# Fitting a nanobody to an ArsR-type protein

The surface this nanobody covers is mostly helical: a hydrophobic patch of phenylalanine, leucine and valine, bordered by aspartates and arginines. It belongs to a bacterial HTH arsR-type domain-containing protein. All structures and outcomes here come from computed predictions of the interface, not from measured affinities.

Target sequence: MRAFDVLGDPVRRRILELLAEGERTSGAVTEVITAEFGISQPAVSQHLRVLRDTGFATVRAEGTRRLYAVDAAPLREVDAWLDRFRTR

Starting nanobody: QVQLVETGGGLVQAGGSLRLSCAASGNISSLRIMGWFRQAPGKQRELVAAINRRGSAGYADSVKGRFTISRDNTKGSVYLQMNSLKPEDTAVYYCAAIAILPRGGFAAYWGRGTQVTVSS

Computed backbone of the complex, before any changes:
Amino acid sequence: MRAFDVLGDPVRRRILELLAEGERTSGAVTEVITAEFGISQPAVSQHLRVLRDTGFATVRAEGTRRLYAVDAAPLREVDAWLDRFRTR
Amino acid sequence: QVQLVETGGGLVQAGGSLRLSCAASGNISSLRIMGWFRQAPGKQRELVAAINRRGSAGYADSVKGRFTISRDNTKGSVYLQMNSLKPEDTAVYYCAAIAILPRGGFAAYWGRGTQVTVSS
């Protein structure tokens, strides 16, 4: 299941924790993650792209800023998929 | 904060059976989906089975009919009954769980893994 792979990476989990505290720009996320994990800015950008492409993060425009937020939609989809095989 | 501990791994002959157990501790009430993954040397980690809080389960095609996942929501435990084991099932097996956090976030937790070795 793709959700476990996405959430299995410690950097991506930390990014989602930050976003759960409130919406943030990519720059704000990058600043924290590069300091905490010692990885490059392009590496953080790749993680953000994975989160956006898989639906765990959404982006909205606010003027000239792009704000990232956490979204649980992929997990609800997995949960619903499993329920299709329920016997009752 | 959730900690996952796997037990039940070991060495078994082909055709044999093993039962893996995973105990969760900490904030277990937030666990929504639990599952088992495995990773063989030189291969990517792959999903084996997953189960939600209602007991609905899904399996990888390679283990369907041979493996059964079950869950005890009260204990925060998940189990994997592995029957008709094959050498190809040899891997480190990891327990995993996904939680919904109170402020709209979520987290995934992984155990340290337990080795399963199936000899011919």

Numbering runs sequentially along each chain and follows no antibody scheme. Target residues are always identified as such; all others, and all substitutions, are the nanobody's.

At the start, I33 in CDR1, F37 in the framework, and A96 and I98 in CDR3 gather around target F4. In CDR2, N52 and R54 engage an acidic edge formed by target D79 and D83, while F106 in CDR3 lies against a patch that includes target F56, V70 and L75. Each round modifies the incumbent, the best design so far.

## Round 1

Q: What do S56L in CDR2 and I98G in CDR3 do together?

A: Computed binding goes down, and the starting design stays. S56 hydrogen-bonds to target D83 and rests on target L82, while I98 touches target F4, L7 and L75. The variant cannot be placed reliably, but leucine cannot make that hydrogen bond and glycine has no side chain to pack, so either could be responsible.

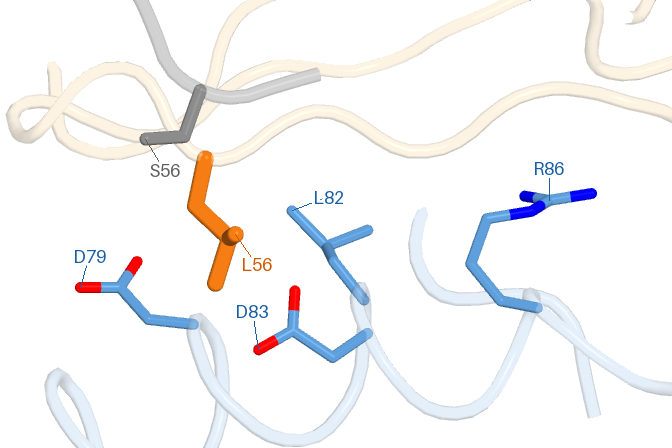
S56L is shown with the old side chain gray, the new one orange, and target D79, L82, D83 and R86 blue. Dashes in these pictures mark polar contacts in a single prediction; some don't hold up in repeat predictions, and the text doesn't count them.

## Round 2

Q: How does the CDR2 pair S56G and G58I fare?

A: Computed binding goes up, and both join the incumbent. Position 56 gives up its hydrogen bond to target D83. Position 58, which only grazes target L82 as glycine, now packs against target M1, W81, L82 and F85. Elsewhere, I33 gains target L82 and I100 gains target L75. Added hydrophobic burial plausibly outweighs the lost bond, though neither substitution is tested alone.

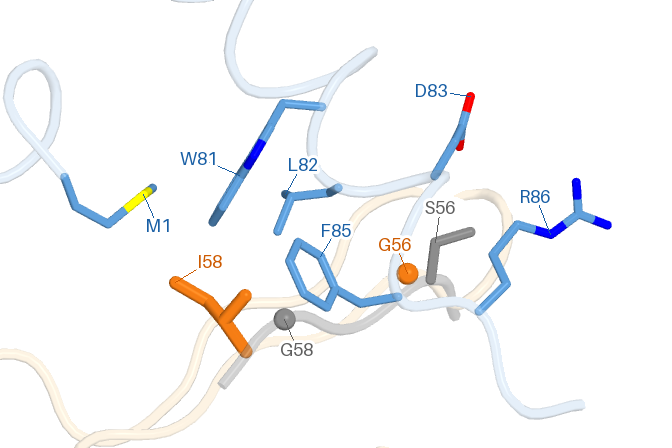
S56G and G58I appear with target M1, W81, L82, D83 and F85.

## Round 3

Q: What follows from R54Y in CDR2?

A: It lowers computed binding and is dropped. R54 forms salt bridges with target D79 and D83. The tyrosine variant has no dependable pose, but losing a positive charge beside these acids is a likely cost.

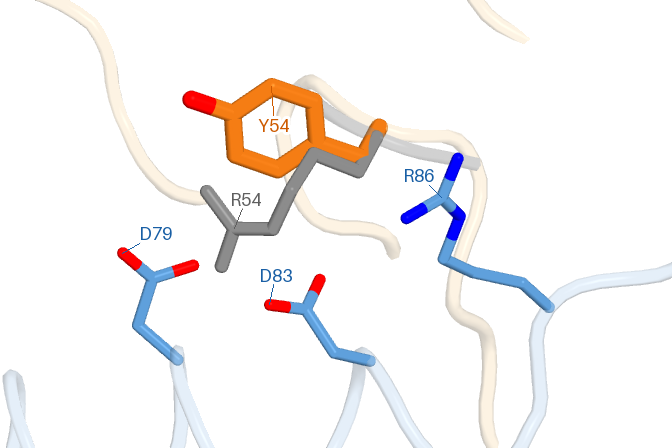
R54Y is drawn beside target D79, D83 and R86.

## Round 4

Q: What is the effect of G56I in CDR2?

A: Computed binding falls sharply, so glycine stays. G56 only brushes target L82, F85 and R86, and the variant's placement is uncertain. A branched side chain may crowd this spot or resist a loop shape that glycine allows.

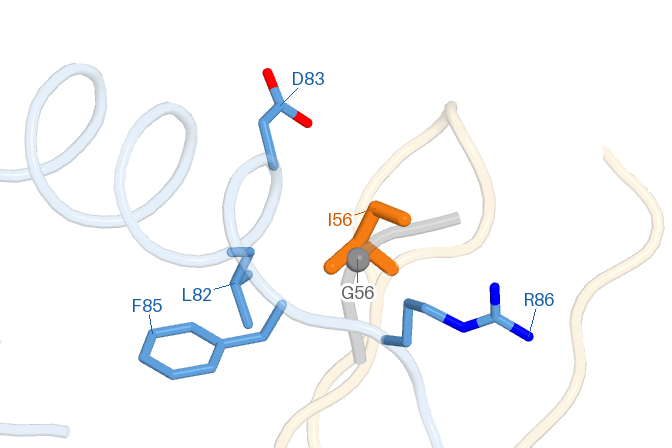
G56I appears with target L82, D83, F85 and R86.

## Round 5

Q: How does the design respond to I51F in CDR2?

A: With a large drop in computed binding, which leaves the incumbent in place. I51 has only marginal contact with target L82, and no trustworthy pose emerges for phenylalanine, so contacts do not explain the result. The larger ring might disturb the packing that supports CDR2.

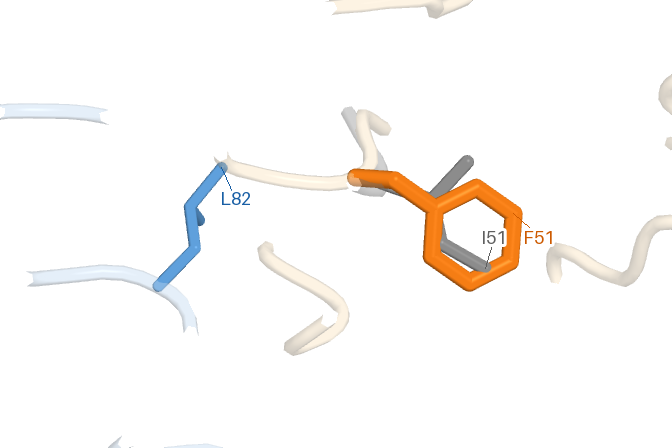
I51F, laid onto the earlier design's pose, is shown near target L82.

## Round 6

Q: What happens with I33T in CDR1 plus G56Q in CDR2?

A: Computed binding goes far down, and neither is kept. I33 sits against target F4, V78, D79 and L82, a largely nonpolar setting that threonine should suit less well. Glutamine adds bulk where glycine skims the target. Without a reliable model of the variant or separate tests, the blame cannot be divided.

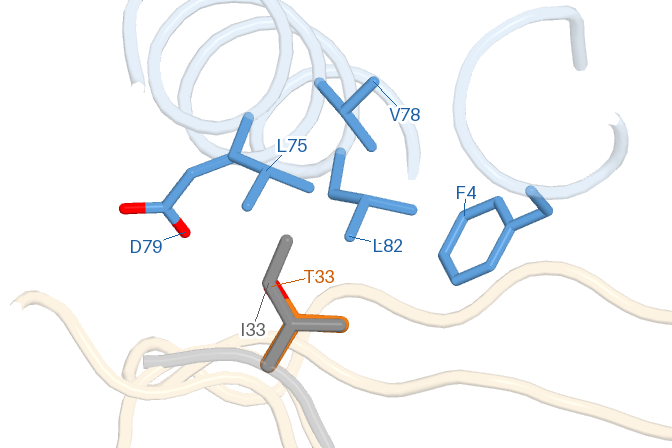
I33T, overlaid on the earlier design's pose, appears with target F4, L75, V78, D79 and L82.

## Round 7

Q: Where do N52S and G56D, both in CDR2, take the design?

A: Steeply down in computed binding, so both are discarded. N52 hydrogen-bonds to target D79, including its backbone, and to target D83. The new contacts are unknown, but serine may be too short to maintain this network, and aspartate would bring negative charge near an acidic surface.

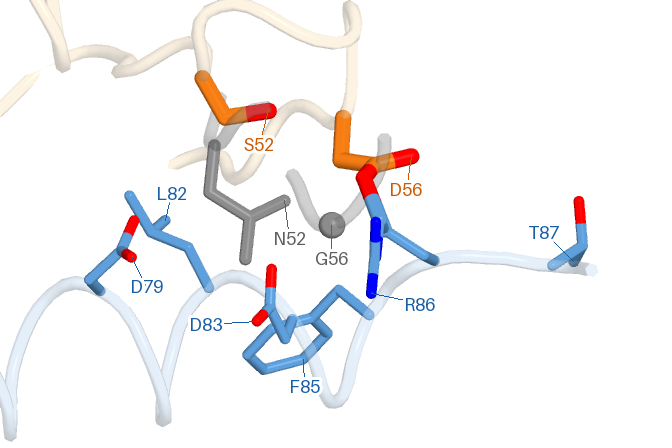
N52S and G56D are drawn with target D79, L82, D83, F85 and R86.

## Round 8

Q: What comes of the neighbouring CDR2 substitutions G56V and A57L?

A: Computed binding drops heavily, and the incumbent stands. Both original residues are small and lightly touch target L82 and F85. No clear pose is predicted for the larger pair. Valine may share isoleucine's difficulty in round 4, although leucine could also contribute.

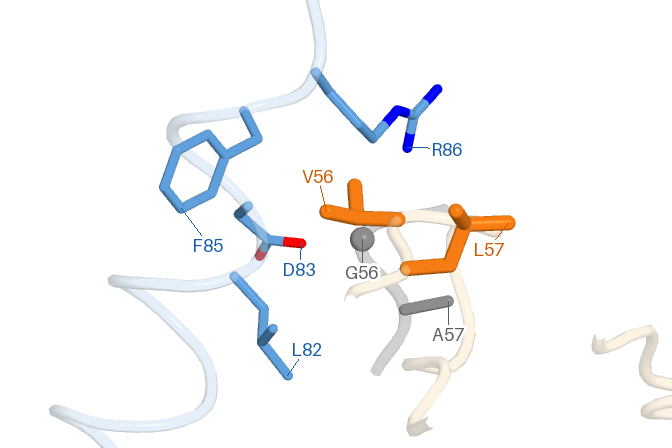
G56V and A57L appear beside target L82, D83, F85 and R86.

## Round 9

Q: How does I33E in CDR1 fare?

A: It sends computed binding far down and is rejected. The variant cannot be positioned with confidence, but glutamate would put a charge where isoleucine meets target F4, V78 and L82, right beside target D79. Burial of that charge and repulsion are both plausible penalties.

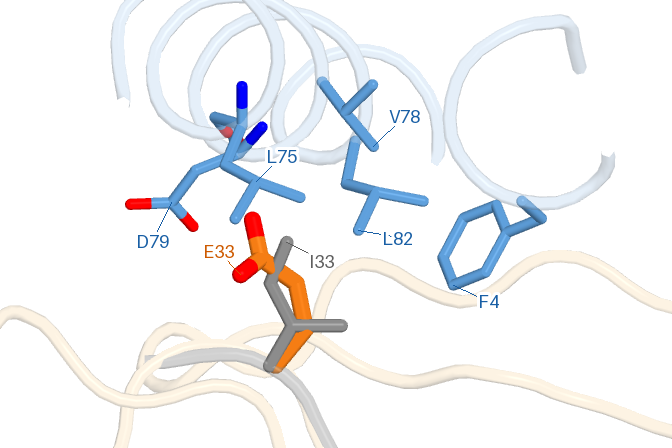
I33E, laid onto the earlier design's pose, is shown with target F4, L75, V78, D79 and L82.

## Round 10

Q: What do R54S and G56H do in CDR2?

A: Computed binding declines steeply, and the incumbent is unchanged. Serine cannot replace arginine's salt bridges to target D79 and D83, and histidine puts a ring where glycine lies close to the target. Either may matter, and the predicted pose is too uncertain to say which.

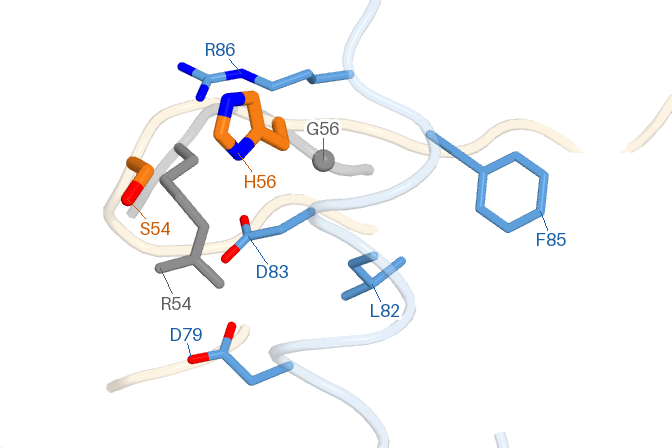
R54S and G56H are drawn with target D79, L82, D83, F85 and R86.

## Round 11

Q: What is the effect of G105I in CDR3?

A: Computed binding rises, and I105 is carried forward. Glycine hardly reaches target V70 and A72, whereas isoleucine packs against target A20. Other contacts shift too: I33, A96 and I98 gain target M1, F4 and A3 respectively, L47 and A50 lose target F4, and framework R45 no longer sits near the like-charged target R13. The benefit may reflect both local packing and this wider adjustment.

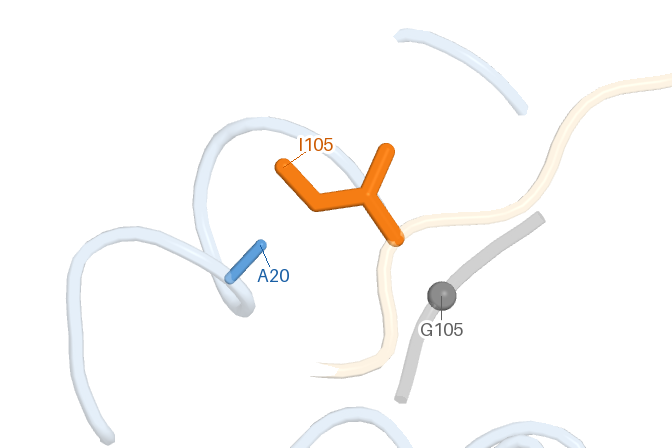
G105I appears with target A20, the old binder laid onto the new pose.

## Round 12

Q: How does the CDR3 pair I100L and F106L fare?

A: Computed binding goes up by a large margin, making this the incumbent. Position 100 moves from target L75 to target A72. L106 keeps phenylalanine's contacts with target F56, V70, A72 and L75 but gives up target L7, L16 and D71. Meanwhile, I33 gains target L75 and I105 leaves target A20. These contacts do not readily explain so large a gain; one or both leucines may simply fit with less strain.

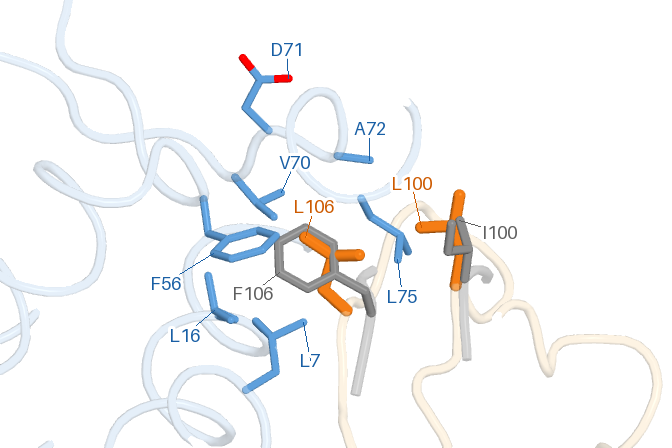
F106L and I100L are shown with target L7, L16, F56, V70, D71, A72 and L75.

## Round 13

Q: What follows from R54K in CDR2?

A: Computed binding stays about level, and the incumbent keeps arginine. Lysine retains the salt bridge to target D83 and packing on target R86, but loses the bonds to target D79. Together with round 3, this suggests that positive charge matters more here than arginine's full network.

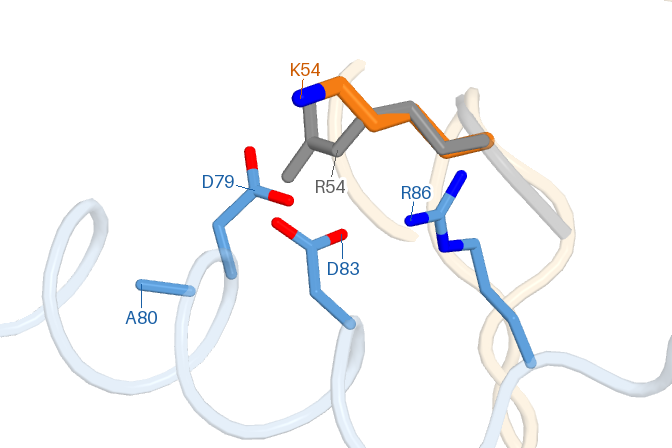
R54K appears beside target D79, A80, D83 and R86.

## Round 14

Q: What happens when A50Y and N52K are combined in CDR2?

A: Computed binding plunges, and neither is retained. A50 just reaches target M1 and F4, so tyrosine may lack room. Lysine, despite its complementary charge, is unlikely to reproduce asparagine's hydrogen bonds to target D79 and D83. Both explanations are tentative, since the variant has no convincing pose.

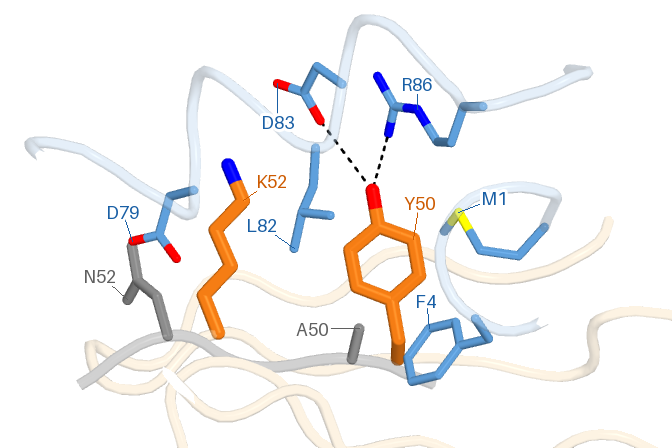
N52K and A50Y are drawn with target M1, F4, D79, L82 and D83.

## Round 15

Q: How does the design respond to I58S in CDR2 with I98A in CDR3?

A: Computed binding goes far down, so both isoleucines stay. Position 58 keeps target W81 but loses target L82 and F85. Position 98 keeps target F4 but loses target A3 and L75. R54 also loses its hydrogen bond to the backbone of target D79. Thinner hydrophobic packing at either or both sites is the likely cause.

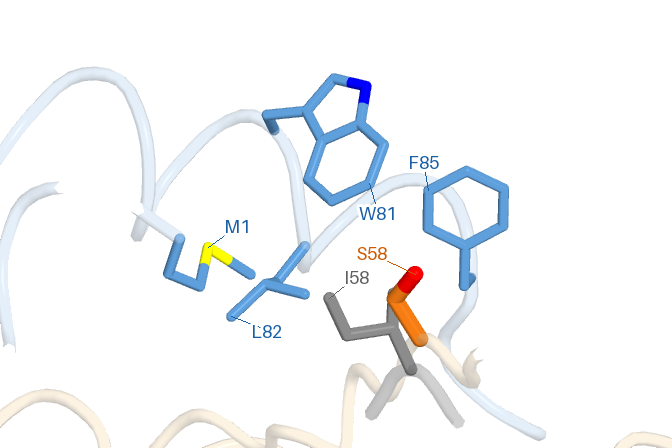
I58S is shown with target M1, W81, L82 and F85.

## Round 16

Q: What does A107S in CDR3 do?

A: It leaves computed binding essentially unchanged and is not adopted. Alanine grazes target L7 and R13, while serine hydrogen-bonds to that arginine. R54's bond to the backbone of target D79 disappears, perhaps offsetting the gain. A new hydrogen bond can also be worth little when it replaces one to water.

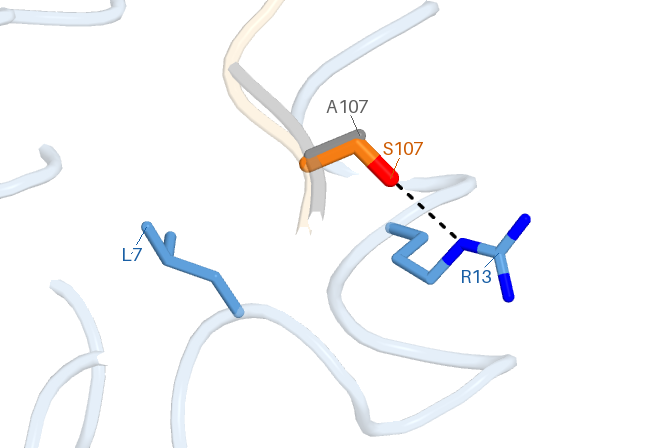
A107S appears with target L7 and R13.

## Round 17

Q: What comes of G35N in CDR1 together with R54K in CDR2?

A: A steep fall in computed binding rules the pair out. The variant's contacts are unresolved, but R54K alone makes little difference to this same incumbent, which points to G35N, by itself or in combination. G35 lightly touches target F4, and there may be no space for a polar side chain beside that ring.

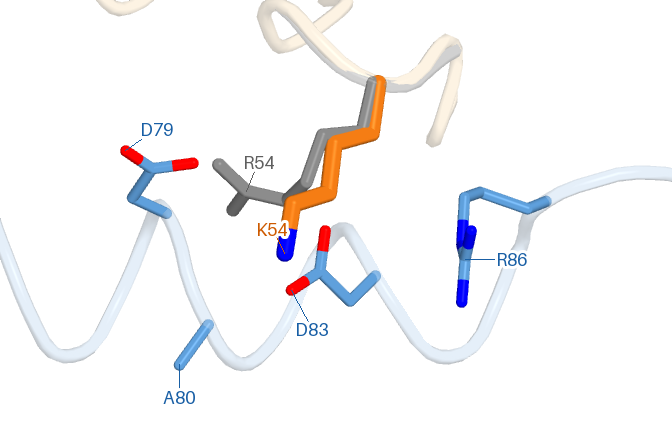
R54K is drawn with target D79, A80, D83 and R86.

## Round 18

Q: Where do R103K and L106F, both in CDR3, take the design?

A: Computed binding drops sharply, and the incumbent holds. Position 103 only skims the area around target A20 with either residue. F106 gains target L7 and keeps target A72 and L75, but loses target F56 and V70. L100 also loses target A72, while I105 regains target A20. As in round 12, leucine seems the better fit at 106, though neither round isolates it.

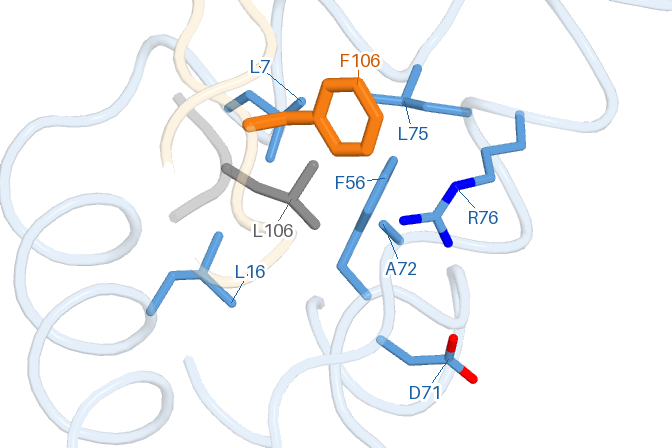
L106F is shown with target L7, L16, F56, A72 and L75.

## Round 19

Q: What is the effect of A108G in CDR3?

A: Computed binding goes up, and the substitution is kept. Alanine's packing on target F4 and L7 is lost, but the backbone-to-backbone hydrogen bond with target L7 remains, and glycine's backbone adds a bond to target R13. Framework W110 now meets target D5 and G8, and A50 regains target F4. Removing the methyl group may let the surfaces settle closer.

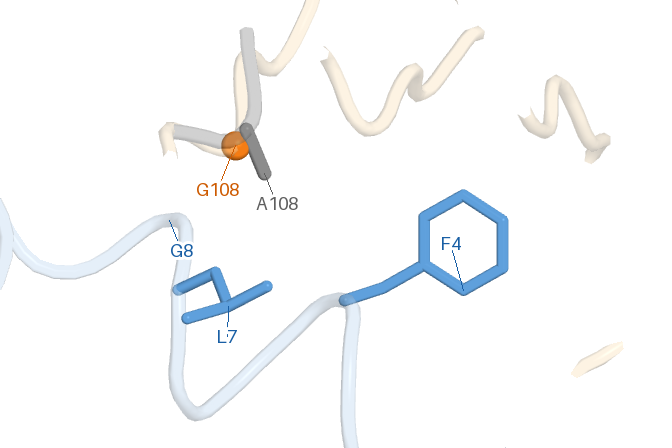
A108G appears with target F4, L7 and G8.

## The resulting design

The best design overall carries S56G, G58I, I100L, G105I, F106L and A108G. Its computed binding is far above that of the start, and its interface is predicted with confidence.

Final nanobody: QVQLVETGGGLVQAGGSLRLSCAASGNISSLRIMGWFRQAPGKQRELVAAINRRGGAIYADSVKGRFTISRDNTKGSVYLQMNSLKPEDTAVYYCAAIALLPRGILAGYWGRGTQVTVSS

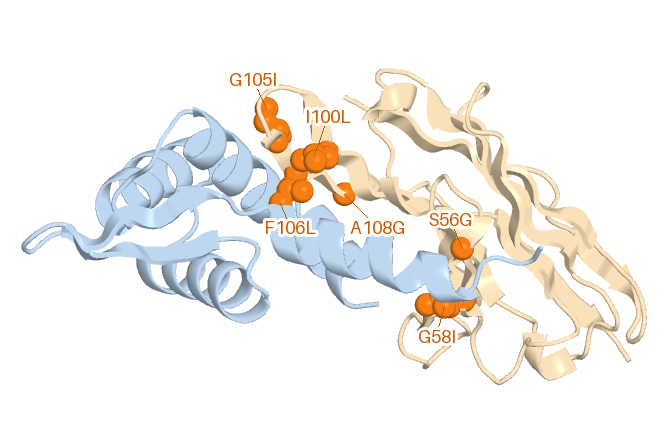
The whole final complex is shown with the target pale blue, the binder pale orange, and side chains that differ from the start as orange spheres.

## What this target wants from a binder

The predictions favor aliphatic side chains over the target's hydrophobic face: I33 and I98 against target F4 and L75, I58 against target W81, L82 and F85, and the L100 and L106 pair around target A72. Isoleucine is also preferred to glycine at 105. Several of these preferences rest on paired substitutions.

At target D79 and D83, the predictions favor hydrogen bonding from N52 and a positive residue at 54, either arginine or lysine. They favor glycine at 35, 56 and 108, where space appears tight, with the backbone at 108 bonding to target L7 and R13.

They argue against bulk at 56, phenylalanine at 51, negative charge at 33, loss of the positive charge at 54, and shrinking 58 and 98 together.